The target was a transcriptional regulator from Hafnia alvei, possibly just one domain of it.

Target sequence: MDLKTYLKSNRITQQQFADIVGCSQSSISSVIKGKSKFGPETAVEVAAATNYEVTPHELRPTIFIRPTDGIPEEHQNTTKEN

Starting antibody Fv, numbered sequentially along each chain: VH: QVQLVQSGAEVKKPGSSVKVSCKASGGSVSTGGSSWVRQAPGQGLEWMGWIFPILRTTNYAQKFQGRVIITADESSNTAYMELNSLKSEDTAVYYCAKDEPIYDDDDEDADASILNIWGQGTMVTVSS VL: DIVLTQTPLSLPVSLGDQASISCRSSQSLLDDLGNSRLHWYLQKPGQSPKLLIYKASNRFSGVPDRFSGSGSGTDFTLKISRVEAEDLGVYFCSQRYKDLTLTFGAGTKLELK

Modelled complex:
């Protein structure tokens, strides 16, 4: 799912998520609005923080070209159940 | 319509521990976060920490680091705060509160995390 | 830690008076989006705190428009244009600027003369 939907459905603020991931809230807001993109390392960290409900592919489709790219093998089975 | 119901008042001796429960209804303990705030008699509010179960994270105020453990149990829809090595200055009302965002209909930048829904409080008395 | 200093600690009023409560932060609460991360709560006697104002000036749902918040950065004010009996209690400012930590001011008790 996209990051905006993930945060709203789980009732998490952009600031709380930014603090946990270790980036600025303005970075989260800018990416959600489509004004910027996470770097590849940050995209993997963001995806991991969501337990891969938001994938690296969904954050950076031009870098993580396949839907499972950047997801550890042990987490790939859970993406098929949803 | 989320409601938080806390466990009853407790009297404890110095050096013991207390575990206060906070049962959610009309919502899930795993959605958003749960904060714990205490208030000594005649004193102000003191934030102790939070848990965000979906993010698998906790954070504690430095004053309570090493003495407080905050947990959540999805199966019982209940959050817990355990305070160890109790002292007389730990005598207070302990509140749980849902730590949730405020959304405007059209304002994506109006994300403010606030303590919107509070439990009724649990009096913990620590005396010899 | 960010320290919030409220003044006055006690504010005696008559019903119908205008009331003004100050909160000063030891450092700026202005985030990189231009929001001041300061909130106001009211705790009535024997009750849990309730949110009044979020992000310095935004009234929470159901809060009467006689309550207004102002200020930015370090200096904040809560005003009540006409005090009613239901407004009596202790007012706390609160901040959540960074690190998912939260602090409260010491409180201002609004009470009848």
């Amino acid at each position: 799912m996209d990051l905006k939907t993930y945060l709203k459905s789980n009732r998490i603020t952009q600031q709380q998520f930014a603090d946990i991931v270790g980036c600025s809230q303005s970075s989260i807001s800018s990416v959600i609005k489509g004004k910027s993109k996470f770097g590849p390392e940050t995209a993997v960290e963001v995806a991991a923080a969501t337990n891969y409900e938001v994938t690296p592919h969904e954050l950076r489709p031009t870098i993580f070209i396949r839907p499972t790219d950047g997801i550890p093998e042990e987490h790939q089975n859970t993406t098929k159940e949803n | 319509q989320v409601q938080l119901v806390q466990s009853g008042a407790e009297v404890k001796k110095p050096g013991s521990s207390v575990k206060v429960s906070c049962k959610a209804s009309g919502g899930s303990v795993s959605t958003g976060g749960s904060s714990w705030v205490r208030q000594a008699p005649g004193q102000g509010l003191e934030w102790m920490g939070w848990i965000f179960p979906i993010l698998r994270t906790t954070n504690y105020a430095q004053k309570f680091q090493g003495r407080v453990i905050i947990t959540a149990d999805e199966s019982s829809n209940t959050a817990y705060m355990e305070l160890n090595s109790l002292k007389s200055e730990d005598t207070a009302v302990y509140y749980c509160a849902k730590d949730e965002p405020i959304y405007d209909d059209d304002d994506e930048d109006a994300d403010a995390s606030i303590l919107n829904i509070w439990g009724q409080g649990t009096m913990v008395t620590v005396s010899s | 830690d960010i320290v919030l200093t409220q003044t006055p600690l006690s504010l005696p009023v008559s019903l119908g008076d205008q009331a003004s409560i100050s909160c000063r932060s030891s450092q700026s609460l202005l985030d990189d989006l231009g929001n001041s991360r300061l909130h106001w709560y009211l705790q009535k006697p024997g009750q849990s705190p309730k949110l009044l104002i979020y992000k310095a000036s935004n009234r929470f749902s159901g809060v009467p428009d006689r309550f207004s918040g102002s200020g930015s950065g370090t200096d904040f004010t809560l005003k009540i244009s006409r005090v009613e009996a239901e407004d009596l209690g202790v007012y706390f400012c609160s901040q959540r600027y960074k690190d998912l930590t939260l602090t409260f001011g010491a409180g201002t008790k609004l009470e009848l003369k």

All structures and binding effects here were computed, not measured.

The first mutant, heavy I54V in CDR-H2, was predicted to strengthen binding and became the best design so far. Isoleucine had touched the target's Asn10 and Ile12, while valine lay against Tyr6 and Asn10. Being one carbon smaller may have let it settle against their helix.

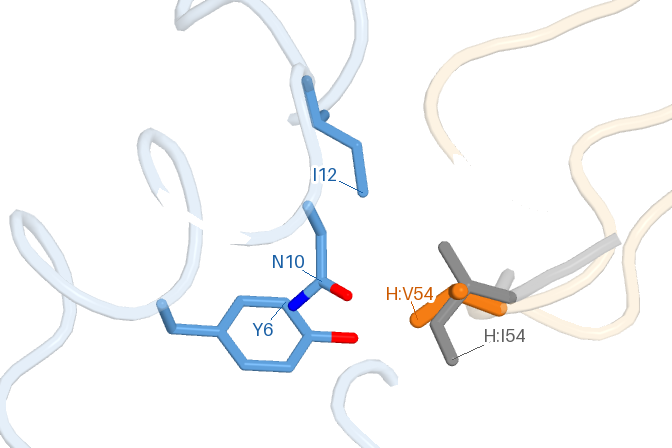
Heavy I54V beside target Tyr6, Asn10 and Ile12, with the old side chain gray, the new one orange and target residues blue. These views use one predicted model apiece and draw its polar contacts as dashes; some don't hold up in repeat predictions, and the text doesn't count them.

Heavy L55M + light K98G was predicted to bind worse. Heavy Leu55 had nestled among the target's Tyr6, Ile12, Phe17 and Ile20, a hydrophobic cluster. Methionine traded Tyr6 for Ala49, while light position 98 only grazed target Asp19 either way. The flexible methionine may have fitted less snugly, though neither mutation was tested alone.

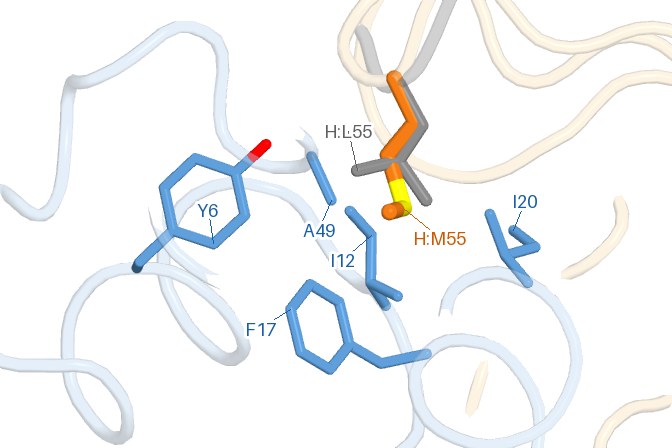
Heavy L55M with target Tyr6, Ile12, Phe17, Ile20 and Ala49.

For heavy P101N + heavy D109L + light R37S, predicted binding fell sharply. In CDR-H3, Pro101 had rested against target Arg11, and Asp109 had made a hydrogen bond to target Gln14 and a salt bridge to Lys33. In CDR-L1, Arg37 had hydrogen-bonded to target Gln15 and Gln25. The mutant could not be placed reliably, so its contacts were unknown.

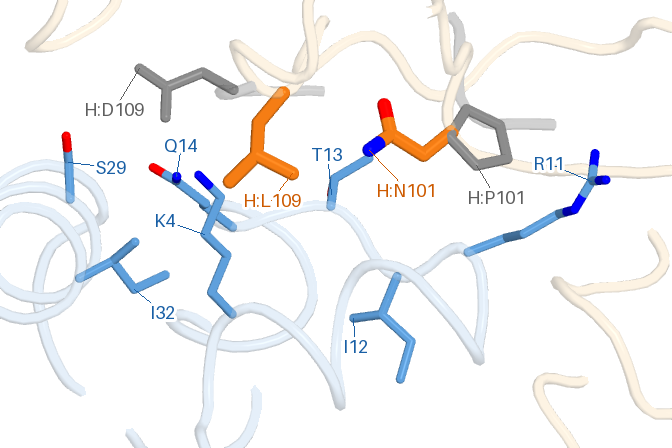
Heavy P101N and D109L near target Arg11, Thr13, Gln14 and Ile32.

Heavy V54L was predicted to weaken binding. Leucine kept target Asn10 but lost Tyr6, and heavy Thr31 lost touch with target Arg11. With isoleucine also behind valine, this spot seemed to prefer a compact side chain.

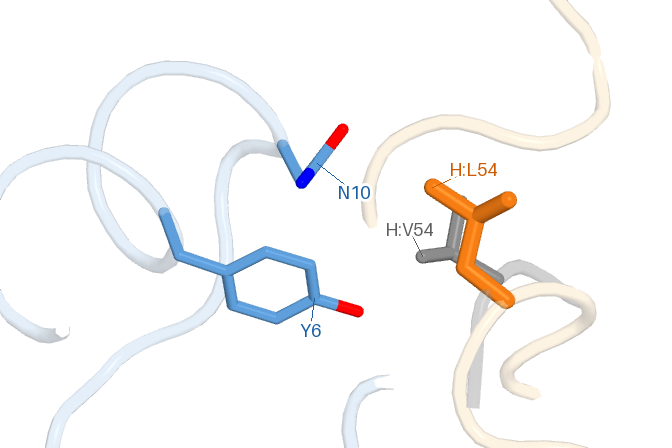
Heavy V54L beside target Tyr6 and Asn10.

On its own, heavy P101E was predicted to bind far worse. Proline had leaned on target Arg11, but glutamate left no trustworthy model of the complex, despite offering that arginine an opposite charge. Proline's rigid ring may have held the long CDR-H3 in shape.

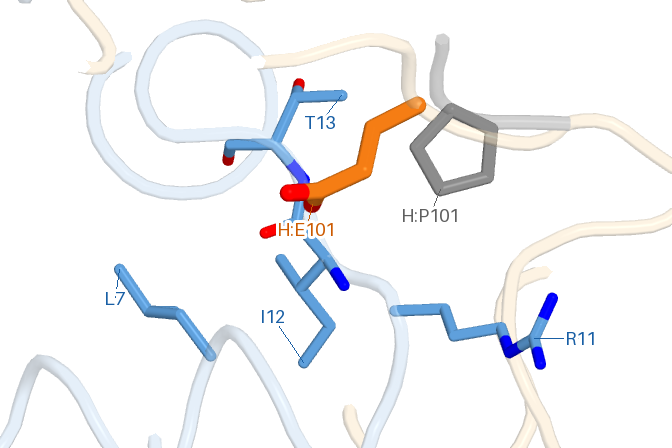
Heavy P101E near target Leu7, Arg11, Ile12 and Thr13.

Predicted binding also weakened with light R37K. Lysine kept the hydrogen bond to target Gln25 but lost Gln15, and heavy Trp50 and light Leu100 drew away from target Ile20. Arginine's broad, forked tip could probably span two glutamines where a single amine could not.

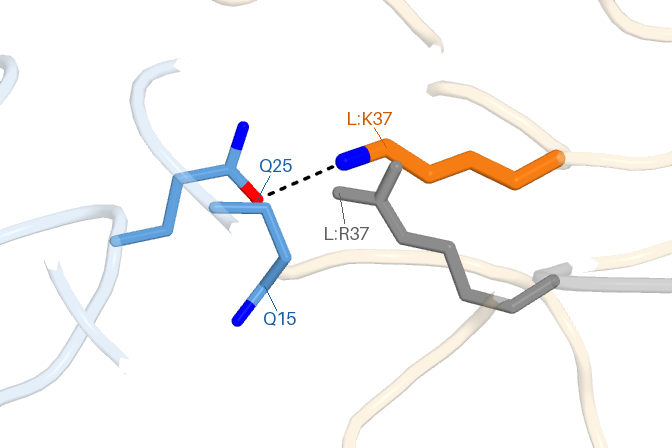
Light R37K with target Gln15 and Gln25.

Heavy T31A + light R37T + light L100I was predicted to weaken binding greatly. Heavy Ala31 lost target Asn10, and light Thr37 reached neither glutamine. In CDR-L3, Leu100 had covered target Gln16, Asp19 and Ile20, but isoleucine kept only Asp19. Heavy Leu55 also lost part of its hydrophobic cluster, and new contacts elsewhere evidently did not compensate.

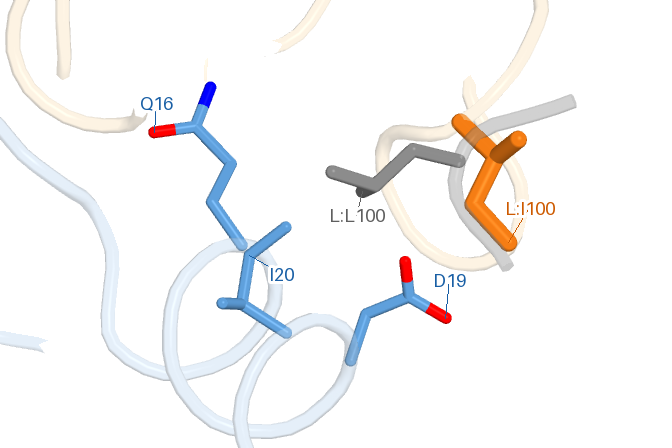
Light L100I with target Gln16, Asp19 and Ile20.

Much worse binding was predicted for heavy L55K + heavy D109K + light L100R. Heavy Lys55 left the hydrophobic cluster and touched only target Ala49. Heavy Lys109 lost its hold on target Gln14 and Lys33, and light Arg100 merely brushed target Asp19. Positive charges probably suited neither a greasy patch nor a site facing lysine, but their separate costs were unknown.

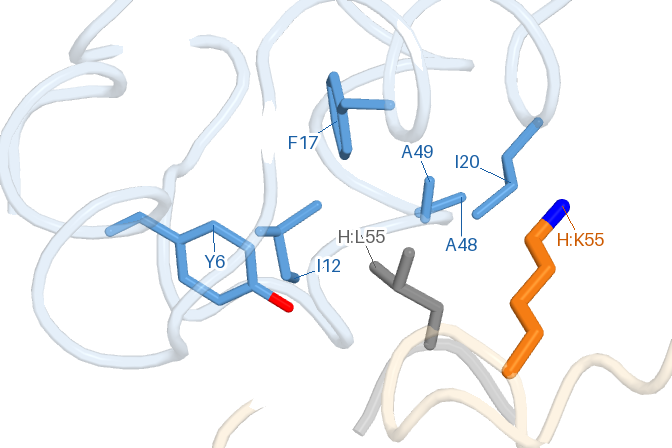
Heavy L55K with target Tyr6, Ile12, Phe17, Ile20 and Ala49.

Light L33I + light R37T, both in CDR-L1, was predicted to bind far worse. Leu33 had lain across target Gln25 and Ser26, whereas isoleucine met only Gln25. Thr37 again made no lasting contact, presumably being too short to replace arginine's hydrogen bonds.

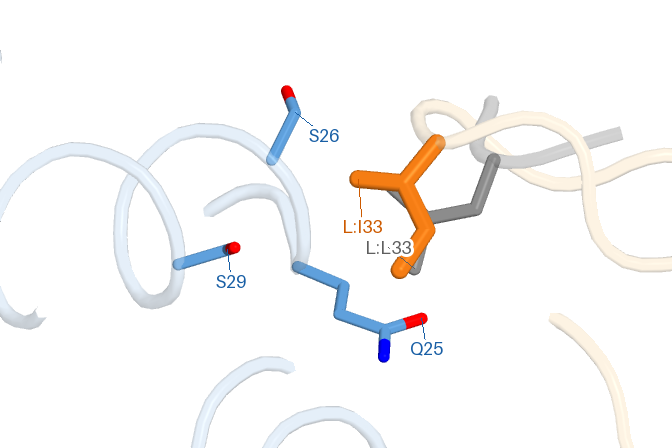
Light L33I beside target Gln25, Ser26 and Ser29.

Tried alone, heavy D109L was predicted to weaken binding. Leucine sat against target Gln14, Ile32 and Lys33, but gave up aspartate's hydrogen bond and salt bridge. Nonpolar contact was apparently a poor exchange here, although the setback was smaller than in the earlier triple mutant containing it.

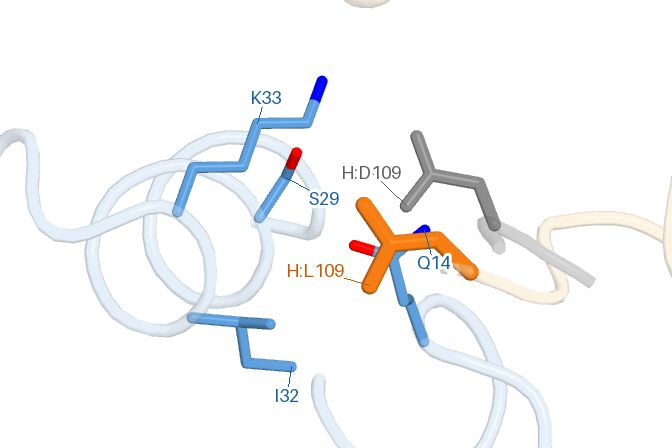
Heavy D109L with target Gln14, Ser29, Ile32 and Lys33.

Heavy R56N + heavy E100F + light L100F brought a large predicted loss of binding. Heavy Asn56 lacked arginine's hydrogen bond to target Asn51. Heavy Phe100 still touched target Arg11 but could not form glutamate's salt bridge, and light Phe100 lost target Gln16. Any of these could have contributed.

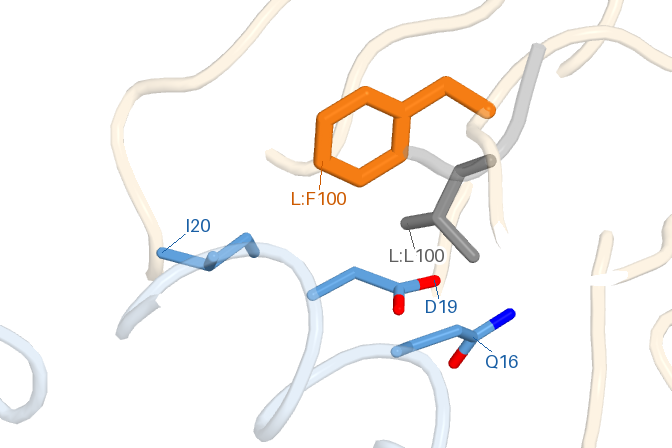
Light L100F with target Gln16, Asp19 and Ile20.

Light L100Y was predicted to bind worse. Tyrosine retained target Asp19 but lost Gln16 and Ile20, and heavy Leu55 slipped off Ile20 too. The ring may have been too bulky for a place where both chains met the same helix.

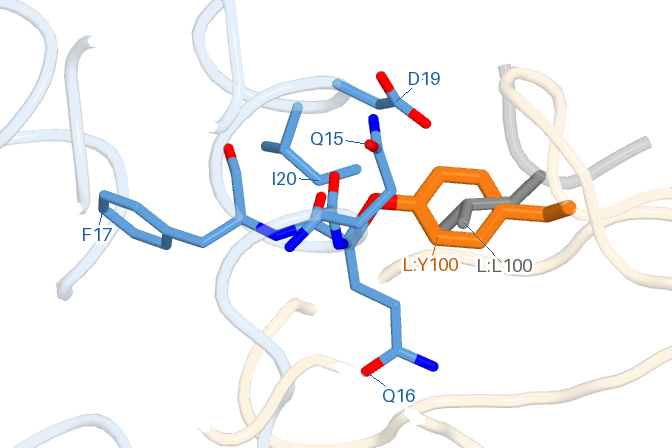
Light L100Y near target Gln16, Asp19 and Ile20.

Heavy T57V + heavy D99L + heavy D107S left predicted binding about the same and was not kept. Position 57 loosened its contact with target Ile20, position 99 only skimmed target Gln16 before and after, and position 107 had no persistent partner. These sites seemed tolerant, though a new salt bridge between light Arg96 and target Asp19 could have masked a loss.

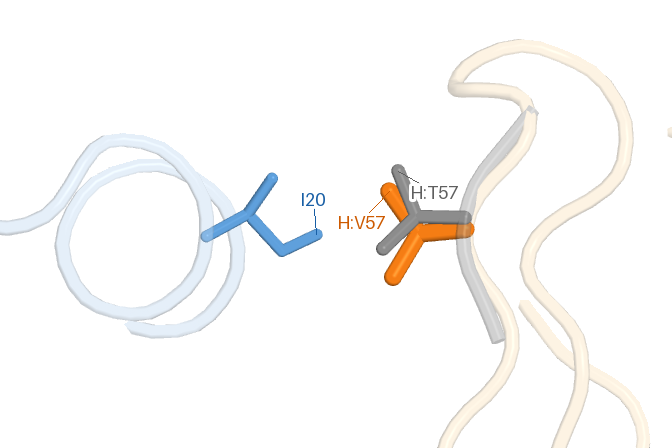
Heavy T57V beside target Ile20.

Heavy V54T + heavy S113A was predicted to strengthen binding and became the best design so far. Thr54, similar in shape to valine, kept target Asn10 but lost Tyr6. Ala113, in CDR-H3, gave up serine's hydrogen bond to target Gln16. Light Arg37 gained a salt bridge to target Asp19 while heavy Asp109 lost its bridge to Lys33. These contacts did not clearly explain the gain.

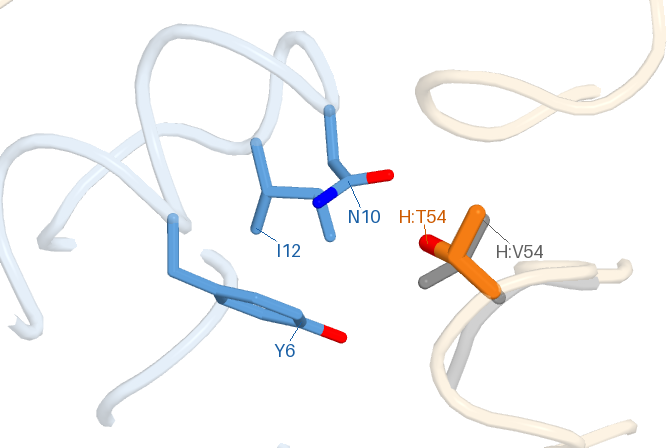
Heavy V54T with target Tyr6, Asn10 and Ile12.

Heavy E108D + light R96Y + light Y97L was predicted to bind better still, and all three mutations were carried forward. Heavy Asp108 preserved the salt bridge to target Lys4. Neither CDR-L3 position had held a steady contact in the previous best design. Now Tyr96 lay along target Gln15, Gln16 and Asp19, hydrogen-bonding to the glutamines' backbone and to Asp19, while Leu97 bonded to Gln15 through its own backbone. Tyrosine's broad ring and hydroxyl looked the likeliest source of the gain, though the mutations came together.

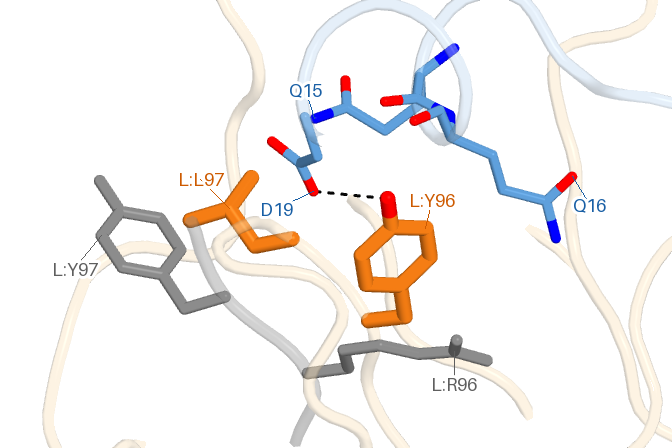
Light R96Y and Y97L with target Gln15, Gln16 and Asp19.

Light Y96P was predicted to weaken binding. Proline kept none of tyrosine's contacts, and light Leu97 and Asp99 lost their backbone hydrogen bonds to target Gln15 and Asp19. That supported a real role for tyrosine, although proline may also have bent the loop.

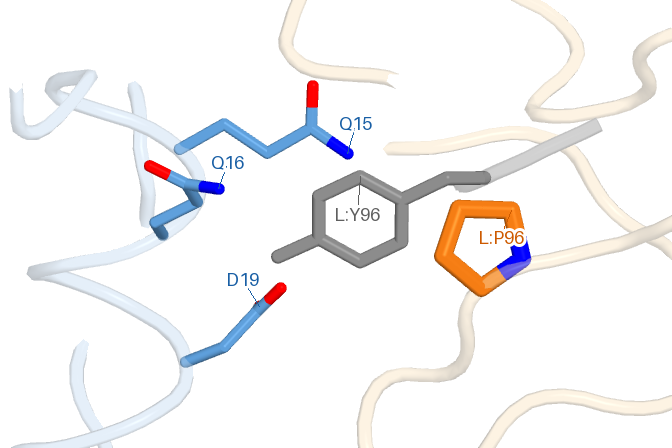
Light Y96P with target Gln15, Gln16 and Asp19.

The best design overall carried heavy I54T + E108D + S113A and light R96Y + Y97L, and was predicted to bind far better than the starting antibody.

Final design: VH: QVQLVQSGAEVKKPGSSVKVSCKASGGSVSTGGSSWVRQAPGQGLEWMGWIFPTLRTTNYAQKFQGRVIITADESSNTAYMELNSLKSEDTAVYYCAKDEPIYDDDDDDADAAILNIWGQGTMVTVSS VL: DIVLTQTPLSLPVSLGDQASISCRSSQSLLDDLGNSRLHWYLQKPGQSPKLLIYKASNRFSGVPDRFSGSGSGTDFTLKISRVEAEDLGVYFCSQYLKDLTLTFGAGTKLELK

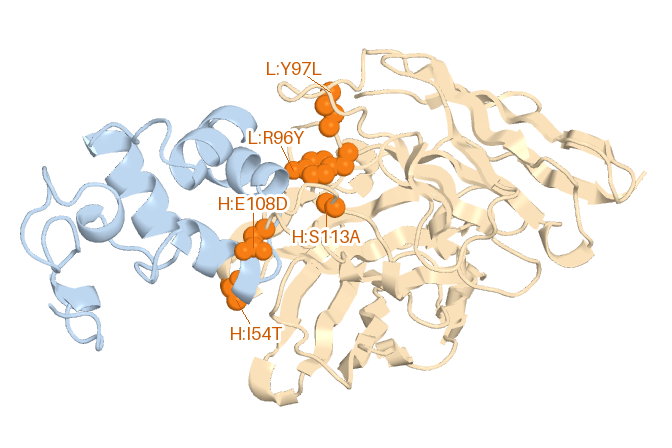
The whole final complex, with the target pale blue, the binder pale orange and side chains that differ from the start as orange spheres.

Against this target, the predictions favored close coverage of the helix bearing Gln15, Gln16, Asp19 and Ile20. That meant tyrosine at light 96 for contact and hydrogen bonds, leucine at light 100, and leucine at heavy 55 in the adjoining hydrophobic cluster. Heavy 54 did best with a small branched side chain, and heavy 101 with proline. Around this core, the favored design had arginine at light 37 for target Gln25, and acidic residues at heavy 100, 108 and 109 facing target Arg11, Lys4 and Lys33.

Single mutants argued against leucine at heavy 54 or 109, glutamate at heavy 101, lysine at light 37, proline at light 96 and tyrosine at light 100. Combined mutants suggested, less firmly, keeping charge out of the hydrophobic cluster and leaving the arginines at heavy 56 and light 37 long enough to reach their partners.